User: The target is an IS110 family transposase from Corynebacterium, possibly just one domain, and the binder is an antibody Fv. How does the starting design sit?

Target: MAYDFVIGMDVGKYFHHACVLDPQGRQVLSKRINQHEGSLRKIFGKFLTSDAEVLVVVDQPNNIGRLTVTVAQAIGADVRYLPGL

Starting design: VH: EVQLVESGGGVVQPGRSLRLSCAASGFTFSKYAMHWVRQAPGKGLEWVAVIRKNGIRKYYADSVKGRFTISRDNSKSTLYLQMNNLRAEDTAVYYCARNLGGYPRRGRSALDGLDYWGQGTLVTVSS VL: QSVLTQPPSVSAAPGQKVTISCSGSSSKFANRIVSWYQQLPGTAPKLLIYDNNKRPSGIPDRFSGSKSGTSATLGITGLQTGDEADYYCGTYDYEELAYVFGGGTKLTVL

A model of the two together, with the target as the first chain:
Amino acid sequence: MAYDFVIGMDVGKYFHHACVLDPQGRQVLSKRINQHEGSLRKIFGKFLTSDAEVLVVVDQPNNIGRLTVTVAQAIGADVRYLPGL
Amino acid sequence: EVQLVESGGGVVQPGRSLRLSCAASGFTFSKYAMHWVRQAPGKGLEWVAVIRKNGIRKYYADSVKGRFTISRDNSKSTLYLQMNNLRAEDTAVYYCARNLGGYPRRGRSALDGLDYWGQGTLVTVSS
Amino acid sequence: QSVLTQPPSVSAAPGQKVTISCSGSSSKFANRIVSWYQQLPGTAPKLLIYDNNKRPSGIPDRFSGSKSGTSATLGITGLQTGDEADYYCGTYDYEELAYVFGGGTKLTVL
């Protein structure tokens, strides 16, 4: 599936780092985000339109990343786990 | 010269089914999300459904969920609306509309909006 | 479901200015982009404003849009009799996964 935006999430206990890529792989956003549902919805919402296909990629889906995964799924994004190397 | 032409409207009895088509031309159909929007006589616009570019993600207004199915055939540049178990309140002009595509540059939000509309097809649900 | 509230009608004389408001029922409306649509009598709607304040090609600059907080505004200056139409705001509600229109505003040019 082709995506309009890919949101890479480096998830942490209190904060996350979000990196958003366009379809050409260019970075359109890089931001630190609080571990808070409202903050996650706000940043994901910038890229959610009636048209856009969005993928959220998390480096840790369990425990620390659970809120991020849950919010992303609730607002209609696909979620994929990509472990750090 | 984007063109959208709806067809398949008519008069049907409650509980029956009807299938609407929207023939698209003048643009690369497969690159755009598409919507159905309806307007009851003398009333405002009511969004009905959207289908995204590859036909996988589909969303519906609560008023039609479970009864209507949006679909697309990208090889024929055609959008469809299957309407089952029709009710009197489904009486409306049905428009197809194209979603304005685009993506942000740094610091801008994604684009949205229904930039081209067909002329509509009338569906009347009446005993 | 989001509700977008518009006044049912507005009126003004030719040459004057009018504004049409669109208010979201949720504080989350502040983070959403708004489009405006014009529907002339007996015709299909037409996109008038997108991305809160941008005009498609062919829309004259006497049409303007703005958004602040939970409210969006369509402004029309130099009113002409041909502007007599219904005007709708619209936005995508990513919480409900649904596009939403306001109830519409009938503009009468007297």
């Amino acid at each position: 599936m082709a995506y309009d935006f890919v949101i890479g999430m480096d998830v942490g206990k209190y904060f996350h780092h979000a990196c958003v890529l366009d379809p050409q792989g260019r970075q359109v956003l890089s931001k630190r985000i609080n571990q808070h549902e409202g903050s996650l919805r706000k940043i994901f919402g910038k890229f959610l339109t009636s048209d856009a296909e969005v993928l959220v990629v998390v480096d840790q889906p369990n425990n620390i990343g659970r809120l991020t995964v849950t919010v992303a799924q609730a607002i209609g994004a696909d979620v994929r786990y990509l472990p750090g190397l | 010269e984007v063109q959208l032409v709806e067809s398949g409207g008519g008069v049907v009895q409650p509980g029956r089914s009807l299938r609407l088509s929207c023939a698209a031309s003048g643009f690369t159909f497969s690159k755009y999300a598409m919507h159905w929007v309806r307007q009851a006589p003398g009333k405002g616009l009511e969004w009905v459904a959207v289908i995204r570019k590859n036909g996988i993600r589909k969303y519906y207004a609560d008023s039609v969920k479970g009864r209507f199915t949006i679909s697309r055939d990208n090889s024929k540049s055609t959008l469809y609306l299957q309407m089952n178990n029709l009710r009197a309140e489904d009486t409306a002009v049905y428009y197809c509309a194209r979603n304005l595509g685009g993506y942000p540059r740094r610091g801008r939000s994604a684009l949205d909006g229904l930039d081209y509309w067909g002329q509509g097809t009338l569906v009347t649900v009446s005993s | 479901q989001s509700v977008l509230t518009q006044p049912p009608s507005v009126s003004a004389a030719p040459g004057q200015k009018v504004t049409i408001s669109c208010s979201g029922s949720s504080s989350k409306f502040a983070n959403r982009i708004v489009s405006w649509y014009q529907q002339l009598p007996g015709t299909a709607p037409k996109l008038l404003i997108y991305d809160n304040n941008k005009r498609p090609s062919g829309i004259p600059d006497r049409f303007s849009g703005s958004k602040s907080g939970t409210s969006a505004t369509l402004g029309i200056t130099g009113l002409q009799t041909g502007d007599e139409a219904d005007y709708y705001c619209g936005t995508y509600d990513y919480e409900e996964l649904a596009y939403v229109f306001g109830g519409g505003t009938k503009l009468t040019v007297l």

Reply: All structures and binding effects here are computed predictions rather than measurements. H: and L: mark the binder's heavy and light chains, numbered sequentially; unprefixed residues are the target's.

The Fv gathers around the target's L48–A52 loop. H:R52 hydrogen-bonds to its backbone, H:N99 and H:D112 to S50, and the H:A33 backbone to D51. Nearby, H:K53 forms salt bridges with D4 and D51, and H:R57 with E53 and D78. The light chain reaches helical residues R41, K42, G45 and I75.

User: What comes of N to Y at position H:54 with Y to W at L:99?

Reply: The variant is more likely to bind, by the model, and becomes the parent sequence. H:N54 only grazes M1 and E53, whereas tyrosine packs against A2 and E53. L:W99 likewise turns a glancing contact with S50 into packing. Larger rings may fill spare room at either site.

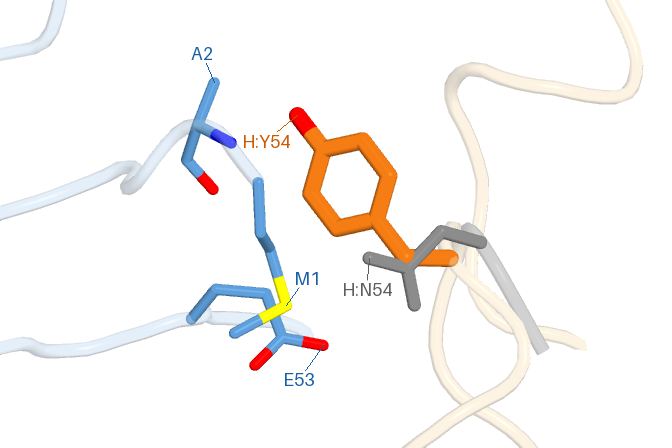
N to Y at H:54 beside M1, A2 and E53, with the old side chain gray, the new orange and target residues blue. Each close-up shows one of several predicted models, with close polar atoms joined by dashes; the discussion ignores those that don't recur across predictions.

User: And R to E at H:57 with D to E at H:112?

Reply: Binding is far less likely, by the model, so the parent sequence stays. No reliable pose emerges. Glutamate at H:57 would face its former partners E53 and D78 with like charge, and a longer H:112 may misalign the hydrogen bonds to S50.

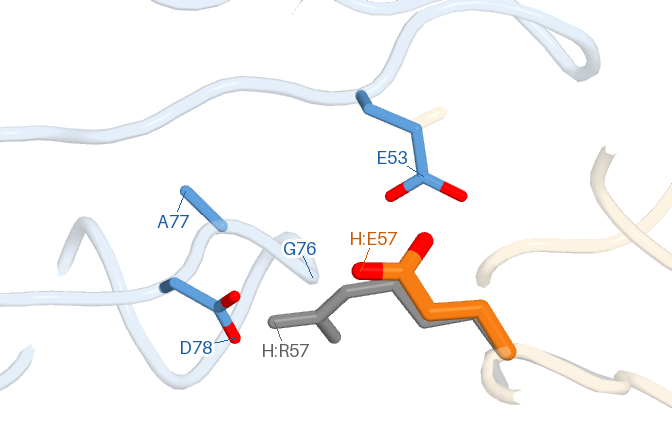
R to E at H:57, overlaid on the earlier pose, near E53 and D78.

User: Suppose R to L at H:52, Y to N at H:59, R to I at H:105 and Y to F at L:92?

Reply: This set is much less likely to bind, by the model, and is dropped. Its placement is uncertain. Leucine cannot replace H:R52's hydrogen bonds to the T49, S50 and A52 backbone, a plausible cause among several.

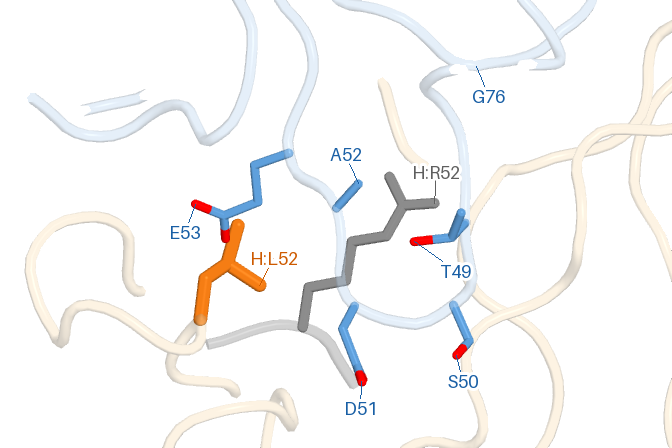
R to L at H:52 beside T49 through E53.

User: How about Y to W at H:59 and L to M at L:97?

Reply: The predicted chance of binding is about the same, and neither is kept. Neither ring at H:59 holds a steady contact, and methionine, like leucine, only brushes G76.

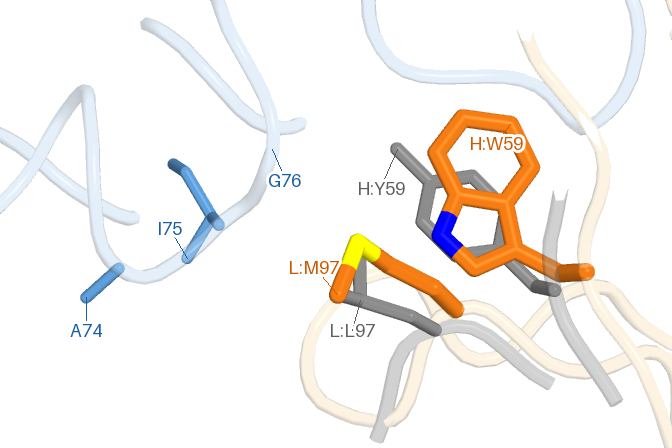
L to M at L:97 and Y to W at H:59, with I75 and G76.

User: What about R to K at H:108 with D to I at H:112?

Reply: The model makes binding far less likely, and both are discarded. It cannot place the Fv with confidence. Lysine preserves H:108's charge near K46, while isoleucine forfeits H:112's side-chain hydrogen bonding to S50, making it the likelier culprit.

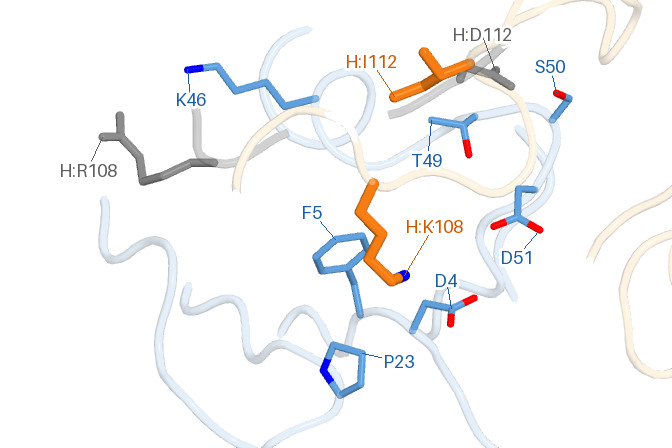
R to K at H:108 and D to I at H:112, overlaid on the earlier pose, with K46 and S50.

User: And H to D at H:35 alone?

Reply: It is far less likely to bind, by the model, and is rejected. No dependable pose remains. The histidine's faint contact with S50 doesn't explain this; perhaps a negative charge is poorly tolerated so near the loop carrying D51.

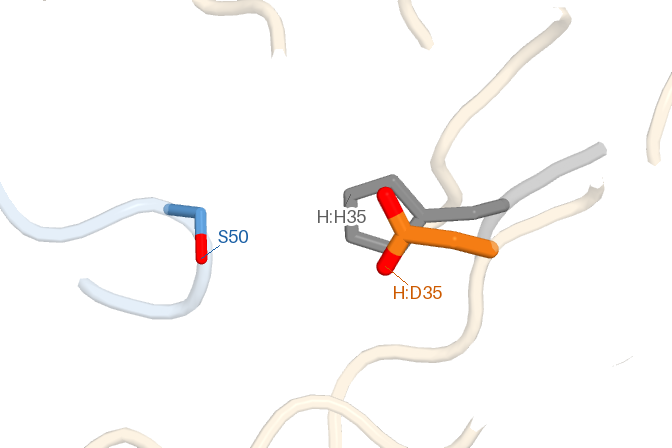
H to D at H:35 near S50.

User: What about H to T at H:35, S to Q at H:109, L to S at H:111 and E to N at L:95?

Reply: Binding becomes more likely, by the model, giving a new parent sequence. L:95 trades its salt bridge with R41 for a hydrogen bond. H:109 still packs on K46, H:111 still skims T49, and H:T35 has no steady contact. Elsewhere, L:W99 gains a hydrogen bond to S50 while H:R52 loses one. No single mutation can claim the gain.

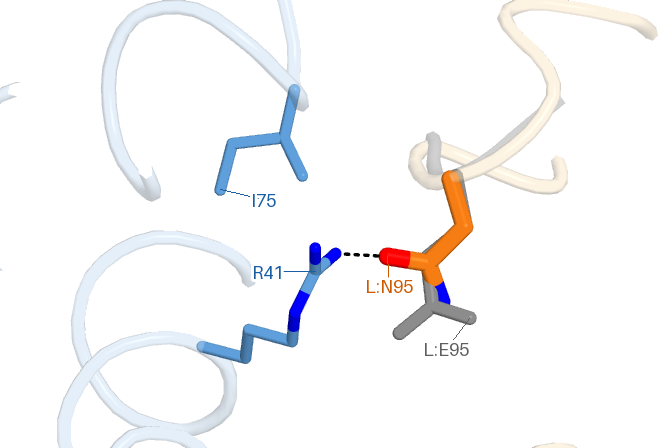
E to N at L:95 with R41 and I75.

User: How do N to E at L:31 and Y to D at L:92 fare?

Reply: They are far less likely to bind, by the model, and are left behind. The pose changes, and neither acid keeps steady contact. Losing the L:Y92 ring against T49 and S50 probably matters more than losing L:N31's slight touch on K42.

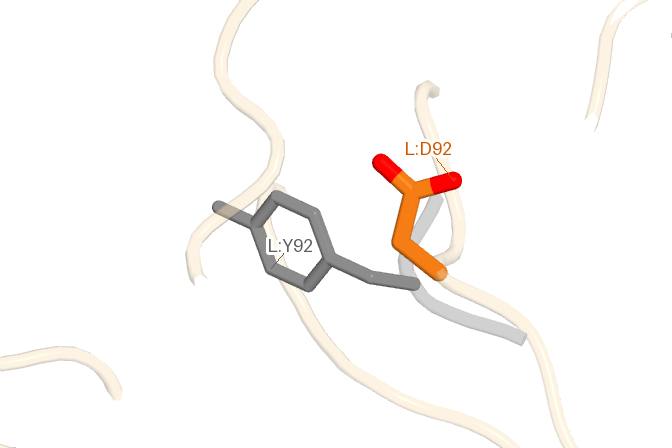
Y to D at L:92, with the old binder overlaid on the new pose and no target residue close enough to draw.

User: Consider Y to F at H:32, A to L at H:33, R to E at H:57 and Y to F at L:94.

Reply: Predicted binding is much less likely, so the parent sequence stands. The pose is unresolved. H:57 again gives up its salt bridge to D78, and leucine may crowd D51 where H:A33 fits closely.

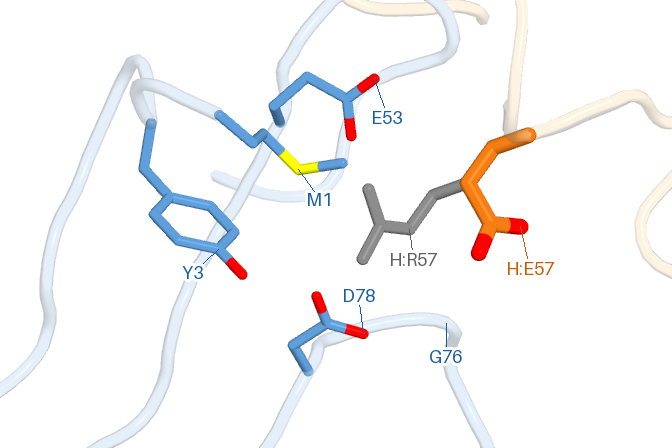
R to E at H:57, overlaid on the earlier pose, with E53, G76 and D78.

User: And R to Q at H:52, D to N at H:112, Y to F at L:92 and L to N at L:97?

Reply: This trial is far less likely to bind, by the model, and is set aside. No trustworthy pose appears. Both heavy-chain mutations neutralize residues that hydrogen-bond to the T49–A52 stretch, and L:97 turns polar against I75; their effects cannot be separated.

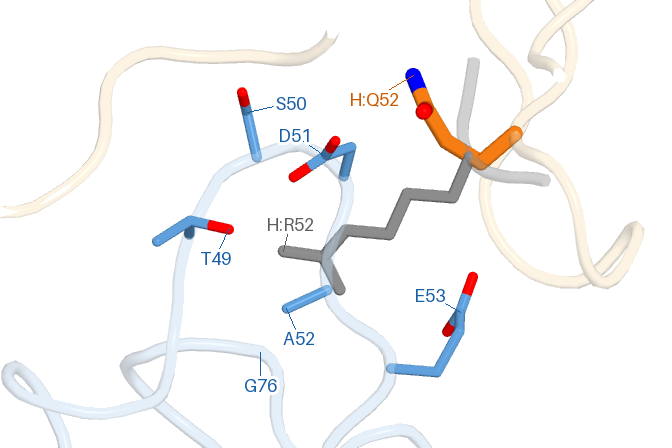
R to Q at H:52 beside T49 through E53.

User: What if we revert Y to N at H:54 and Q to S at H:109?

Reply: Binding is far less likely, by the model, so both reversions are dropped. H:54 loses its packing on M1, A2 and E53 and its hydrogen bond to the A2 backbone. H:109 lets go of K46. The shorter side chains seem to lack the reach.

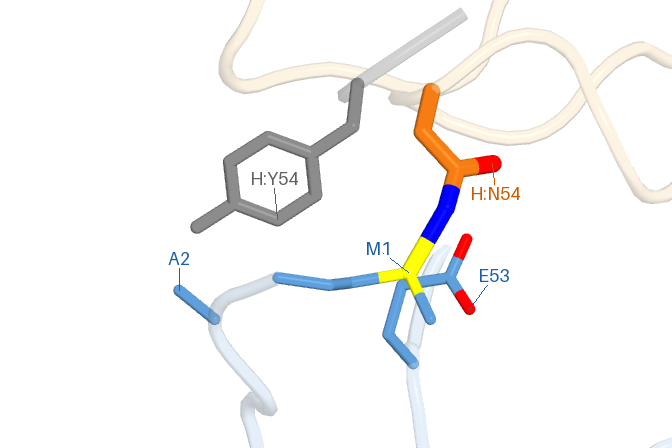
Y to N at H:54 beside M1, A2 and E53.

User: What does R to K at H:52 do?

Reply: It makes binding more likely, by the model, and enters the parent sequence. Lysine keeps the hydrogen bonds to the T49 and A52 backbone and adds packing on D51, while H:R57 gains contact with A77. A slimmer positive group may fit this loop better.

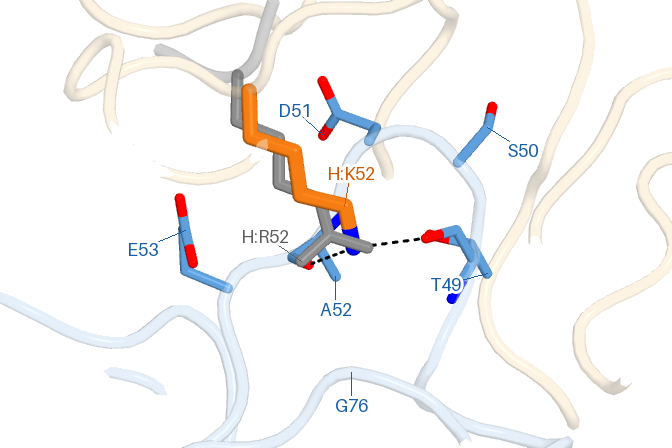
R to K at H:52 beside T49 through E53.

User: And R to F at H:57?

Reply: The variant is far less likely to bind, by the model, and is not kept. Arginine bridges E53 and D78 and hydrogen-bonds to the G76 and A77 backbone. Phenylalanine can do neither, resting on A2, Y3 and E53 instead. A new H:K52 salt bridge to E53 apparently cannot compensate.

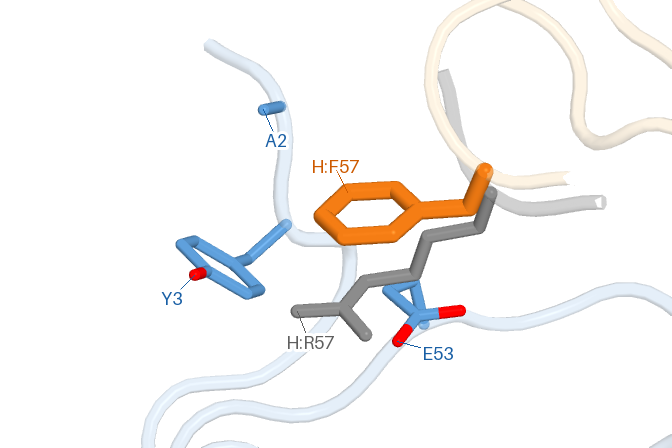
R to F at H:57, with the old binder overlaid on the new pose, near A2, Y3 and E53.

User: How about Q to S at H:109 by itself?

Reply: That is less likely to bind, by the model, so glutamine stays. Its packing on K46 gives way to a faint touch on F47, and H:R57 loses A77. The drop is smaller than with the double reversion, suggesting H:Y54 also contributes, though the parent sequences differ.

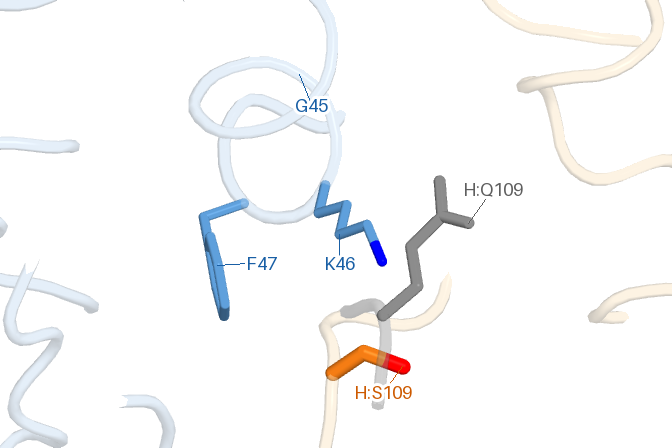
Q to S at H:109 near K46 and F47.

User: What of G to S at H:102, P to N at H:104, S to G at H:111 and N to S at L:31?

Reply: Binding is about as likely as before, by the model, and the parent sequence is unchanged. H:S102 gains hydrogen bonds to D51 and packing on D4 and A52. However, H:104 leaves F5, V28 and F47, and L:31 leaves K42. Gains and losses may cancel.

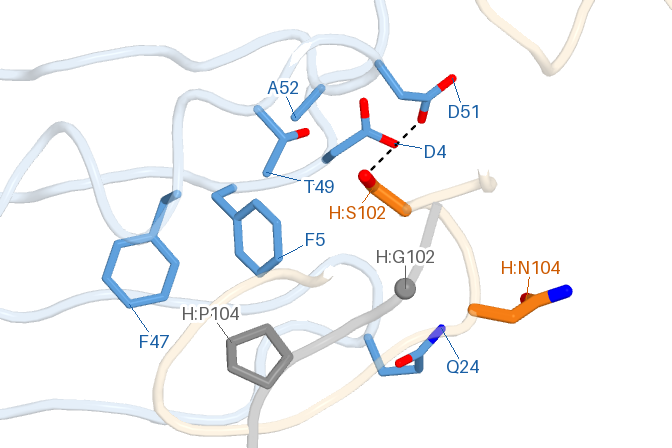
G to S at H:102 and P to N at H:104, with D4, F5, F47 and D51.

User: And A to T at H:33, Y to F at H:54, Y to F at H:103 and Y to R at L:94?

Reply: By the model, these are much less likely to bind, and none is retained. The pose is in doubt. Threonine may crowd D51, H:54 loses the hydroxyl that probably bonds to A2, and arginine replaces a ring on G45, in a helix already rich in positive charge.

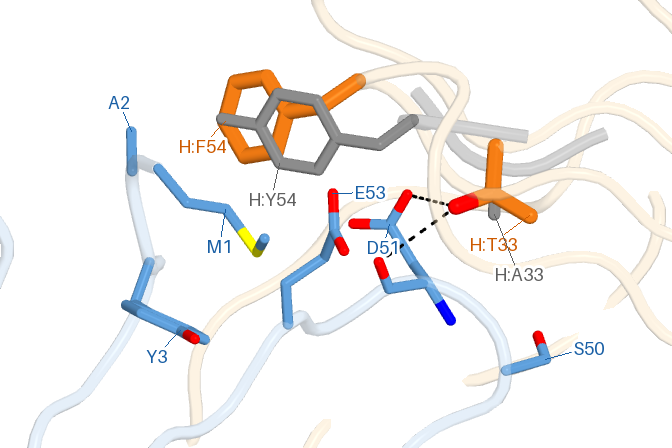
Y to F at H:54 and A to T at H:33, with A2, D51 and E53.

User: What about L to F at L:97?

Reply: It is far less likely to bind, by the model, so leucine remains. The ring packs on G76 as well as I75, but H:R57 loses its hydrogen bond to the A77 backbone. Since flexible methionine is tolerated earlier, rigid bulk may be the problem, though the contacts explain little of so large a drop.

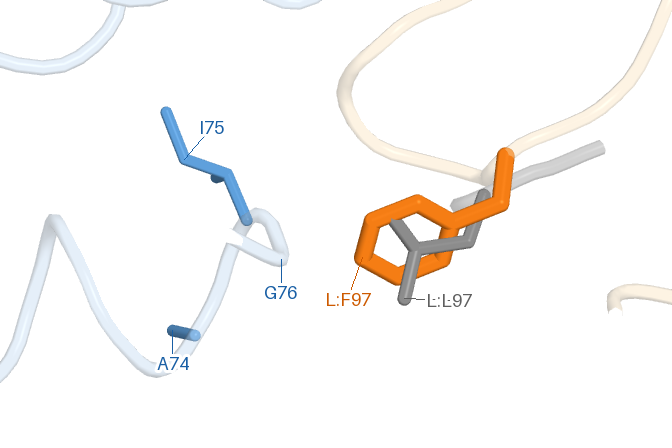
L to F at L:97 beside A74, I75 and G76.

User: Which design comes out best, and what does this target want?

Reply: The best carries H:T35, H:K52, H:Y54, H:Q109, H:S111, L:N95 and L:W99. It is far more likely to bind than the start, by the model, with a confidently predicted interface.

Final design: VH: EVQLVESGGGVVQPGRSLRLSCAASGFTFSKYAMTWVRQAPGKGLEWVAVIKKYGIRKYYADSVKGRFTISRDNSKSTLYLQMNNLRAEDTAVYYCARNLGGYPRRGRQASDGLDYWGQGTLVTVSS VL: QSVLTQPPSVSAAPGQKVTISCSGSSSKFANRIVSWYQQLPGTAPKLLIYDNNKRPSGIPDRFSGSKSGTSATLGITGLQTGDEADYYCGTYDYNELAWVFGGGTKLTVL

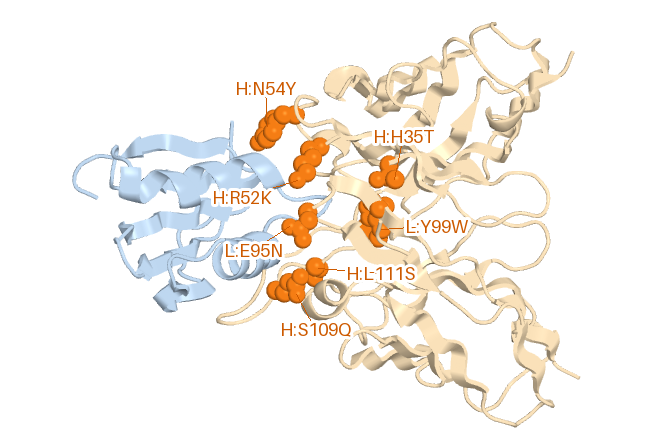
The final complex, target pale blue and binder pale orange, with side chains changed from the start as orange spheres.

The predictions favor positive side chains facing the acidic patch and nearby backbone: lysine at H:52 along T49–E53, and arginine at H:57 against E53 and D78. They also favor glutamine's reach from H:109 to K46. With less certainty, because these change only alongside other mutations, they favor aspartate at H:112 and aromatics at L:92 and L:99 around S50, tyrosine at H:54 against the N-terminus, and small alanine at H:33 beside D51. They argue against an acid at H:35, giving up the positive charge at H:57, and phenylalanine at L:97, where an aliphatic side chain suits I75.